Mutating an antibody Fv against a bacterial archease

The target was a bacterial archease domain-containing protein.

Target sequence: MPYEYLDDIAISDVAFHAWSDSLEGLFVDAADAVVNTMVEDLGTLRDTVHRPISLEAESVEMLLFQFLQEFIFYKDAEQELLRPGGVEISGKDEEYVLCCQARGEKMDPERHNLLVDVKAVTFHRFSVQAVPEGWQATVVLDT

Starting Fv, numbered sequentially along each chain: VH: EVQLVESGGGLIQPGGSLRLSCAASGLTVSRDHMSWVRQAPGKGLEWVSVLIGKSFTKYAGSVKGRFTISRDNSKNTLYLQMNSLRAEDTAVYYCARGHRSMQMDVWGQGTTVTVSS VL: DIQMTQSPSSLSASVGDRVTITCRASQSINENLNWYQQKPGKAPKLLIYAADFLESGVPSRFSGSGSGTDFTLTISSLQPEDFATYYCQQFLLKSALTFGPGTKVDIK

The two are predicted to dock like this:
């Protein structure tokens, strides 16, 4: 998995660094990192629920922030653990659009090894950067 | 109930212009993916255009530069402005909605455009 | 643009038969594929979305499968009301949306 959790954070927070050779891949990896904070094995998630995600934002940073919040939202509102099915991002110059077909299932404590609950994505140390090899991001979660 | 109602079709000469309207009820056009899809007599379905969010639009190559998709949020109405019409634009034009996706789960009944000398 | 093909272009089958319709994309579309049913003189109706999710109110004899470039619509036991034309549709944001050419299903 092309993300890693960072050790130098306060006890009540979780942080990760994600990277990919594409912007869409970075969004997938970051969303997986958020959900993998809450469930030990992403492979236990079945595809019985579908949640389309459509977002618009003026920057890649704000787009990622909103995107990650969607996964936390459905976990809270519907008790669903979702993974991105594929992320498409289009646009330029402050007019970005994202479409994603997220898939997953209702939380099942008997099958899912649930870990830490994620309350929110924070702006603390939040960054998204284009680099020669593609894209990278740092995200701090409130747990 | 969610409903889409198209209007504005008719007979027009080649080179003419026509504006189609799609009035929505039970949904908000600014929050959904709104599309125009057409079907020529005896032919299959052809996607024409989509409007997503504030101003993101895409067009089929056959209509790009001639057709413009737009909406009026205060009237909850989608539009298709068709300019420089050609005989091959003759079709039934459907308005369709995808809720946060382009999976079109709501369709209007269509409005017929005939482009003929 | 992504080209969509469907096979067969038409078929006839008996009530109770298992019917399979295939759809192929010219490049990967992941699971971004919908299936529609259209009866003569009517607007299309969504059957299957995102490759394999059944739309509300659609009979359970309909199912979808596939990912990437190859997709299948299956009718497990054909009924007389299933006479229609069936279209697949890719819905990638980066591409023009495209429909397959359609498959006409006639009941023997």
């Amino acid at each position: 998995m092309p993300y890693e959790y960072l050790d130098d954070i306060a006890i009540s927070d979780v942080a990760f660094h994600a990277w990919s050779d594409s912007l869409e891949g970075l969004f997938v990896d970051a969303a997986d990192a958020v959900v993998n904070t809450m469930v030990e094995d992403l492979g236990t998630l079945r595809d019985t629920v579908h949640r389309p995600i459509s977002l618009e934002a003026e920057s890649v940073e704000m787009l990622l922030f909103q995107f990650l919040q969607e996964f936390i939202f459905y976990k809270d509102a519907e008790q669903e653990l979702l993974r991105p099915g594929g992320v498409e991002i289009s646009g330029k110059d402050e007019e970005y659009v994202l479409c994603c077909q997220a898939r997953g299932e209702k939380m099942d404590p008997e099958r899912h090894n649930l870990l830490v609950d994620v309350k929110a994505v924070t702006f603390h140390r939040f960054s998204v950067q284009a680099v020669p090899e593609g894209w990278q991001a740092t995200v701090v979660l409130d747990t | 109930e969610v409903q889409l109602v198209e209007s504005g079709g008719g007979l027009i000469q080649p080179g003419g212009s026509l504006r189609l309207s799609c009035a929505a009820s039970g949904l908000t056009v600014s929050r959904d993916h709104m599309s125009w899809v057409r079907q020529a007599p005896g032919k299959g379905l052809e996607w024409v255009s989509v409007l997503i969010g504030k101003s993101f639009t895409k067009y089929a190559g056959s209509v790009k530069g001639r057709f413009t998709i737009s909406r009026d949020n205060s009237k909850n109405t989608l539009y298709l402005q068709m300019n420089s019409l050609r005989a091959e634009d003759t079709a039934v034009y459907y308005c369709a909605r995808g809720h946060r996706s382009m999976q079109m789960d709501v369709w209007g009944q269509g409005t017929t455009v005939t482009v003929s000398s | 643009d992504i080209q969509m093909t469907q096979s067969p272009s038409s078929l006839s089958a008996s009530v109770g038969d298992r019917v399979t319709i295939t759809c192929r994309a010219s490049q990967s579309i992941n699971e971004n594929l919908n299936w529609y049913q259209q009866k003569p003189g009517k607007a299309p109706k969504l059957l299957i979305y995102a490759a394999d999710f059944l739309e509300s109110g659609v009979p359970s004899r309909f199912s979808g499968s596939g990912s990437g470039t190859d997709f299948t619509l299956t009718i497990s036991s054909l009924q007389p009301e299933d006479f229609a034309t069936y279209y697949c549709q890719q819905f990638l944001l980066k591409s023009a949306l495209t429909f397959g050419p359609g498959t006409k299903v006639d009941i023997k």

All structures and binding outcomes here were computed predictions, not measurements.

The first design carried light A50G, in CDR-L2. The alanine lay against target H50, and its backbone hydrogen-bonded to target R103. The variant was predicted to bind far less strongly than the parent sequence, here the starting Fv. It gave no reliable docked model. Glycine keeps the backbone groups, so the likely costs were the missing methyl and a looser loop.

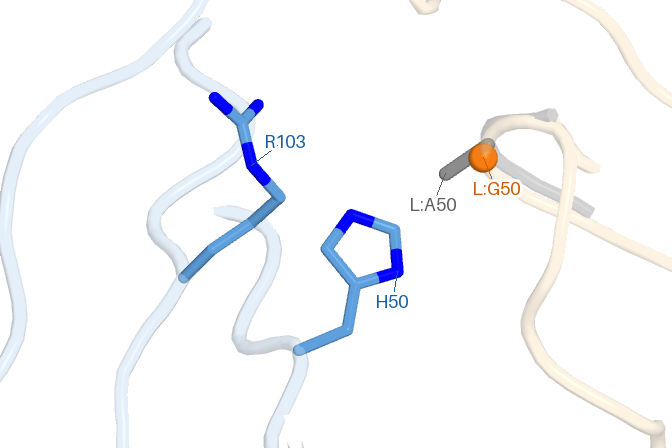
Light A50G beside target H50 and R103, with the old side chain gray, the new one orange and target residues blue. Here and below, any dashes link polar atoms that lie close in one sampled model; a bond that most other predictions lack is treated as absent in the text.

Heavy R100A changed a CDR-H3 arginine that touched target P52, formed a salt bridge with E70 and hydrogen-bonded to Y74. It was a large setback for predicted binding, and the complex could not be placed with confidence. Alanine has neither the reach nor the charge for those polar contacts, which may explain the loss.

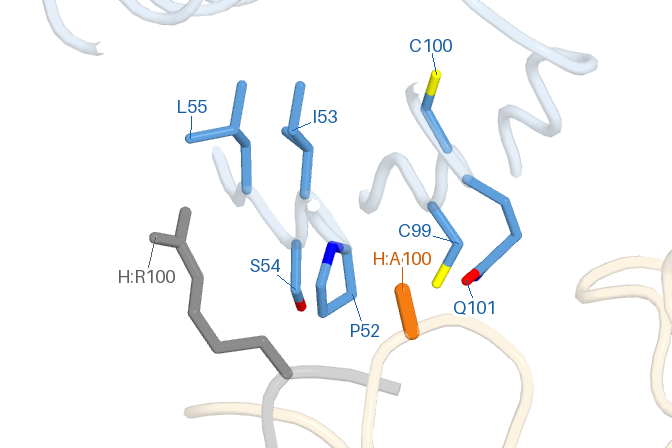
Heavy R100A overlaid on the parent pose, near target P52, S54 and Q101.

Next came light F53D+L92I. The phenylalanine covered target T48, V49, H50 and R103, while the leucine rested on target E88. The pair seemed to hurt modelled binding badly, leaving the pose uncertain. Replacing a broad ring with a small carboxylate was the more drastic change, but the two mutations were not separated.

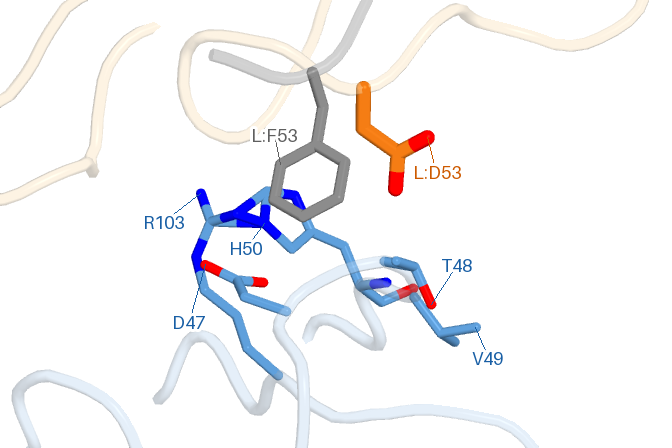
Light F53D with target T48, V49, H50 and R103.

Heavy F56N+Q103S was combined with light L93F. Heavy F56 sat on target S90 and V97, and heavy Q103 only grazed target H50 and Q101. Light L93 contacted target E88, S90, V97 and C99, with a backbone hydrogen bond to E88. The prediction classed this design as strongly affinity-reducing. No dependable pose emerged, though lost packing at heavy 56 and crowding at light 93 were both plausible causes.

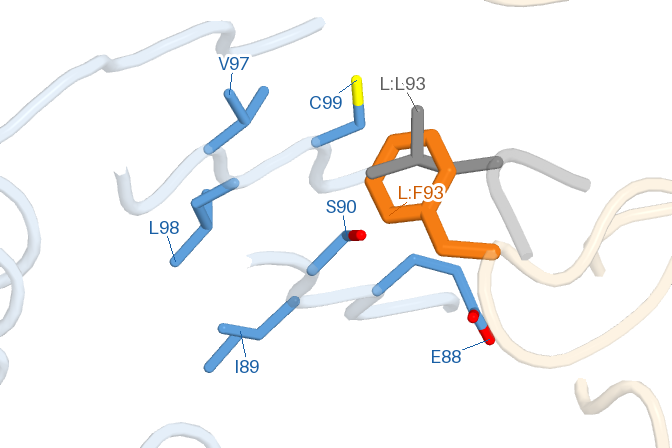
Light L93F with target E88, S90, V97 and C99.

Heavy S101T added a methyl to a serine that packed against target P52 and hydrogen-bonded to target Q101. This binder was a weaker predicted hit than the parent sequence. The threonine only brushed those residues, and the hydrogen bond was gone. Its branch probably prevented the close approach that serine managed.

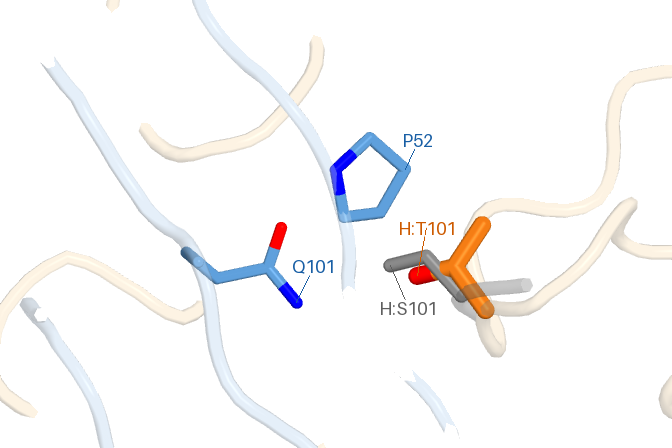
Heavy S101T between target P52 and Q101.

The next design joined heavy I52R+Q103Y to light L92N. Heavy I52 had marginal contact with target S54 and V97, as did heavy Q103 with target H50 and Q101, while light L92 leaned on target E88. It appeared to bind much more weakly than the parent sequence in the model, with no trustworthy placement. The larger arginine and tyrosine may not have fitted, but the old contacts did not explain the loss.

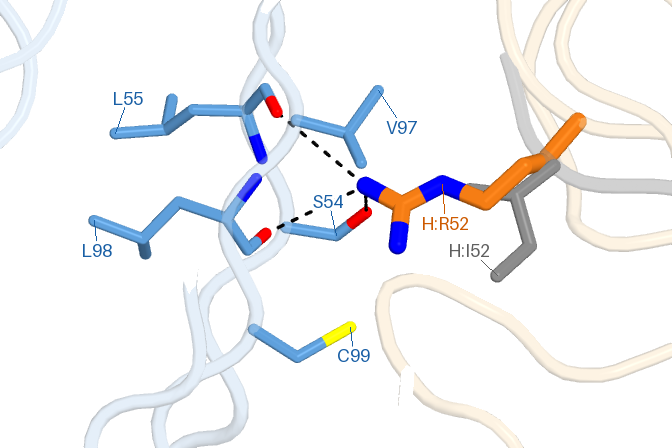
Heavy I52R near target S54, V97 and C99.

Heavy F56Y+light L92G altered the ring on target S90 and V97 and the leucine on target E88. Together they improved predicted binding, and this design became the parent sequence. The tyrosine kept the packing and added a hydrogen bond to S90. The glycine hardly touched E88, but its neighbours light L93 and K94 gained packing on target I89 and a hydrogen bond to its backbone, respectively. Heavy S101 lost its bond to target Q101. Glycine may have let CDR-L3 settle closer, although either mutation could have supplied the gain.

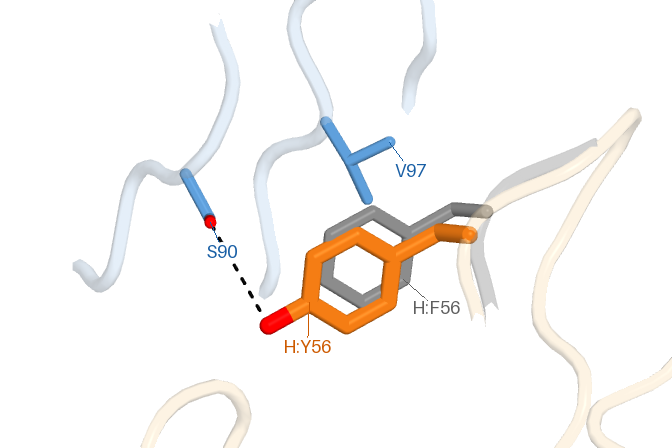
Heavy F56Y with target S90 and V97.

On that background came heavy H33F+G53L with light E31Y. The histidine hydrogen-bonded to target S54, the glycine scarcely reached target E56, and the glutamate lay against target R103. The combination seemed to help modelled binding and was carried forward. Heavy F33 now packed on target S54 and C99, heavy L53 on target S54, E56 and V97, and light Y31 on target R103. Heavy S55 lost a hydrogen bond to target E95. Broader nonpolar cover of the target's strands apparently outweighed the lost polar bonds, though no single mutation could be credited.

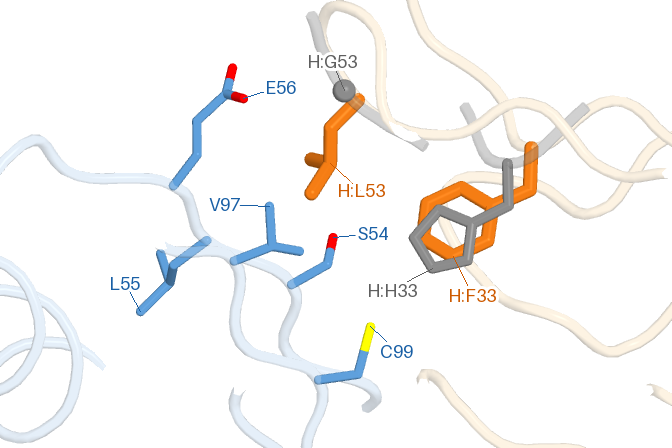
Heavy G53L+H33F over target S54, E56, V97 and C99.

Heavy L53G+R100P with light G92L restored two original residues and put a proline in CDR-H3. Heavy L53 covered target S54, E56 and V97. By now heavy R100 only skimmed target P52 and S54, and light G92 made little contact with target E88. The design was predicted to reduce affinity sharply, and its docking was unresolved. The reversions may have undone useful packing, and proline could have distorted the loop.

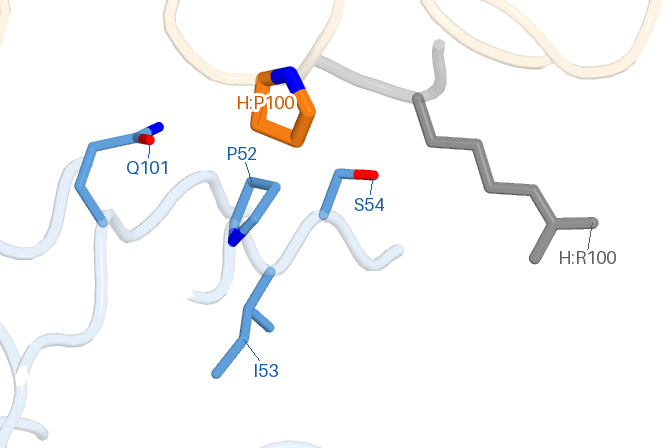
Heavy R100P superposed on the parent pose, near target P52, S54 and Q101.

Heavy L53Y+K54R was paired with light Y49N. Besides the leucine on target S54, E56 and V97, this replaced a lysine at the fringe of target E56 and a framework tyrosine against target H50. The result was a poorer predicted binder than the parent sequence. Yet heavy Y53 hydrogen-bonded to target S54 and extended its packing to L55, heavy R54 and S55 bonded to target E95, and light N49 bonded to target H50. The new contacts did not account for the decline. Perhaps they repaid neither the cost of shedding water nor the loss of the ring on H50.

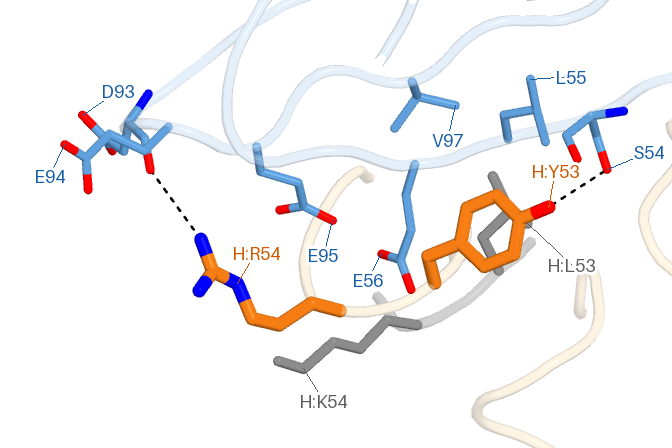
Heavy L53Y+K54R with target S54, L55, E56, E95 and V97.

Heavy F33Y+light F91H made two rings more polar, the first lying on target S54 and C99 and the second on target Q101. The variant seemed, in the prediction, to bind far less well than the parent sequence. No convincing complex formed. Either site may have lacked the room or the partner for a polar group.

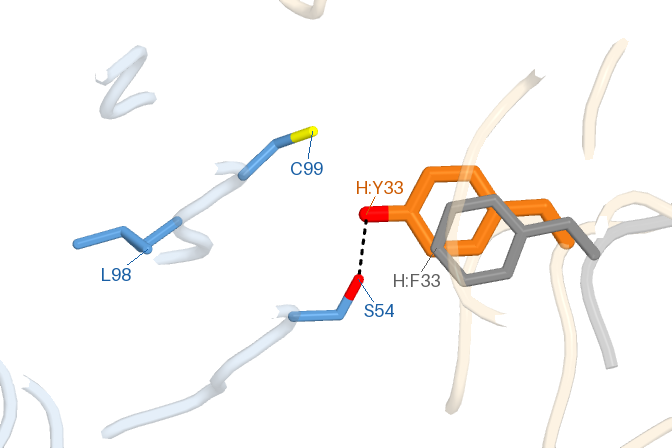
Heavy F33Y near target S54, L98 and C99.

Heavy M102W enlarged a CDR-H3 residue that only just reached target C99. It was an improvement for computed binding and became the new parent sequence. The tryptophan packed against C99, probably filling space that methionine had left open. Heavy Y56 lost its hydrogen bond to target S90, so that bond appeared dispensable.

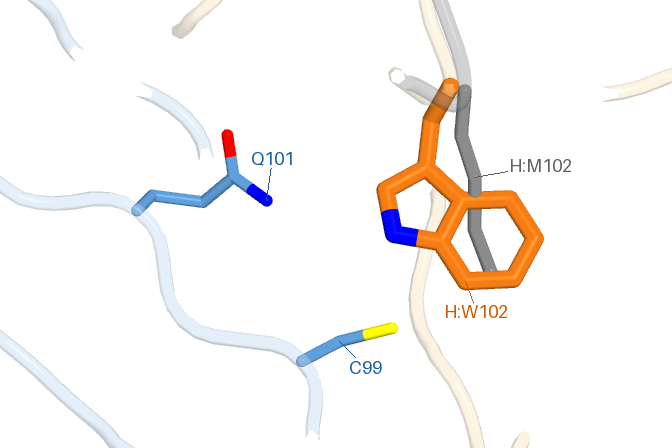
Heavy M102W beside target C99 and Q101.

Light Y49R+F53H+L93I followed. The tyrosine sat on target H50, the phenylalanine spanned target T48, V49, H50 and R103, and the leucine touched target E88, I89, S90, V97, L98 and C99. These changes looked very damaging to predicted binding. Light R49 packed on H50 and hydrogen-bonded to it, but light H53 lost T48 and R103, and light I93 lost I89 and S90. Light K94 also gave up its backbone bond to target E88. Thinner packing at both patches was the likely cause.

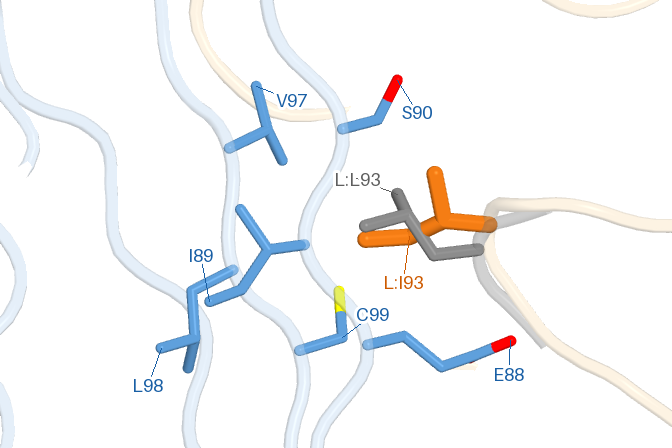
Light L93I with target E88, I89, S90, V97, L98 and C99.

Heavy S101I+light F53I put isoleucine in place of both the serine on target P52 and the ring over target T48, V49, H50 and R103. The pair came out as strongly affinity-reducing in the prediction, without a credible pose. Branching at heavy 101 had already fared poorly with threonine, but losing the ring could also have been responsible.

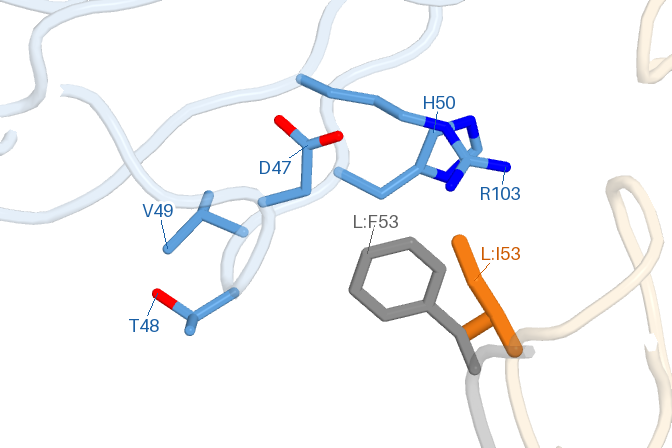
Light F53I near target T48, V49, H50 and R103.

Heavy I52P was then combined with light Y31D+F53M. The isoleucine glanced off target V97 and C99, the tyrosine rested on target R103, and the phenylalanine covered its patch around target H50. This was a much weaker predicted hit than the parent sequence. Light D31 made a salt bridge with target R103, but light M53 retained only H50. The proline had no lasting target contact, and neighbouring heavy L53 came away from target S54. The new charge pair apparently could not make up for the lost packing.

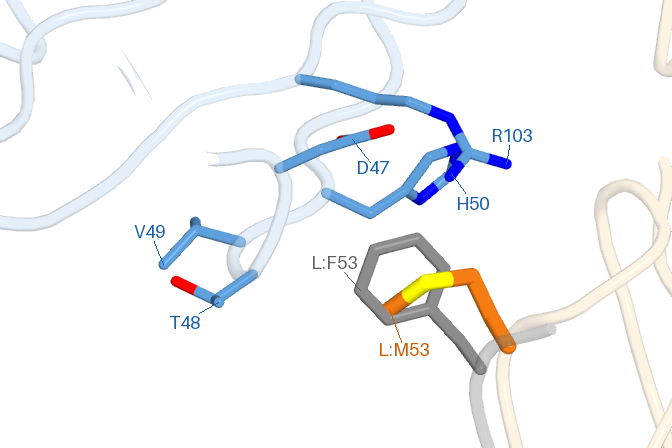
Light F53M with target T48, V49, H50 and R103.

Light F53I was also made alone, changing only the ring on target T48, V49, H50 and R103. The variant was expected to bind far less strongly than the parent sequence. Isoleucine reached only H50. This mutation was therefore enough for a large loss, suggesting that the site needed the width of a phenyl ring and not simply a hydrophobic residue.

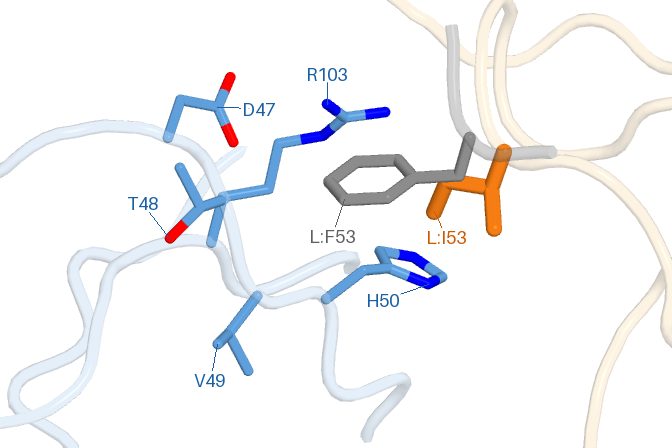
Light F53I as a single mutation, with target T48, V49, H50 and R103.

Light L93G removed the side chain lying across target E88 to S90 and V97 to C99, at a position whose backbone also bonded to E88. It was a severe setback for predicted binding, and no pose could be assigned with confidence. The leucine probably anchored CDR-L3 across these neighbouring strands, and glycine would both empty the site and loosen the loop.

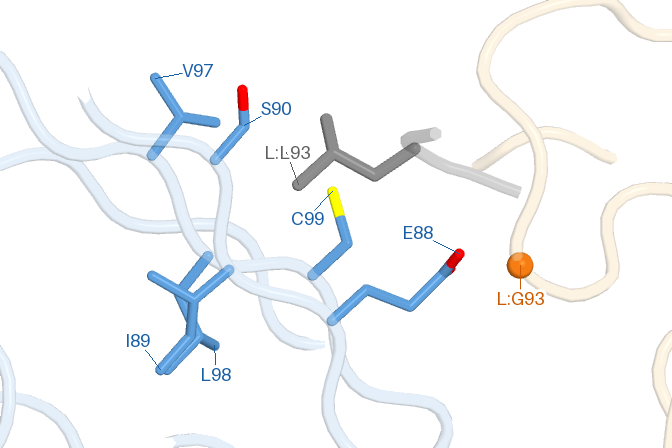
Light L93G laid onto the parent pose, with target E88 to S90 and V97 to C99.

The best design overall carried heavy H33F+G53L+F56Y+M102W and light E31Y+L92G. It had a confidently modelled interface and was predicted to bind far better than the starting Fv.

Final sequence: VH: EVQLVESGGGLIQPGGSLRLSCAASGLTVSRDFMSWVRQAPGKGLEWVSVLILKSYTKYAGSVKGRFTISRDNSKNTLYLQMNSLRAEDTAVYYCARGHRSWQMDVWGQGTTVTVSS VL: DIQMTQSPSSLSASVGDRVTITCRASQSINYNLNWYQQKPGKAPKLLIYAADFLESGVPSRFSGSGSGTDFTLTISSLQPEDFATYYCQQFGLKSALTFGPGTKVDIK

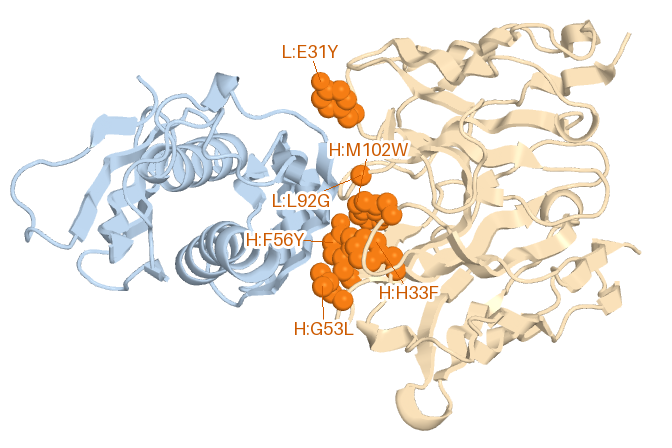
The final complex, with the target pale blue, the binder pale orange and side chains that differ from the start as orange spheres.

The predictions favored close packing across the target's strands. Around target S54, E56, S90, V97 and C99, that meant phenylalanine at heavy 33, leucine at heavy 53, a ring at heavy 56 and tryptophan at heavy 102, with only the tryptophan's benefit shown in isolation. They favored leucine at light 93, with glycine before it and light K94 forming a salt bridge to target E24. Around target H50 and R103, they preferred phenylalanine at light 53 and alanine at light 50, supported by light Y31, Y49 and the salt bridge from light D52. Light F91 covered target Q101, and a small serine suited heavy 101 against target P52. Heavy R100 was best kept, although its modelled contacts faded. The changes to avoid were stripping these side chains, branching at heavy 101, and trading packed rings for extra hydrogen bonds or charge pairs, which did not rescue the designs that gained them.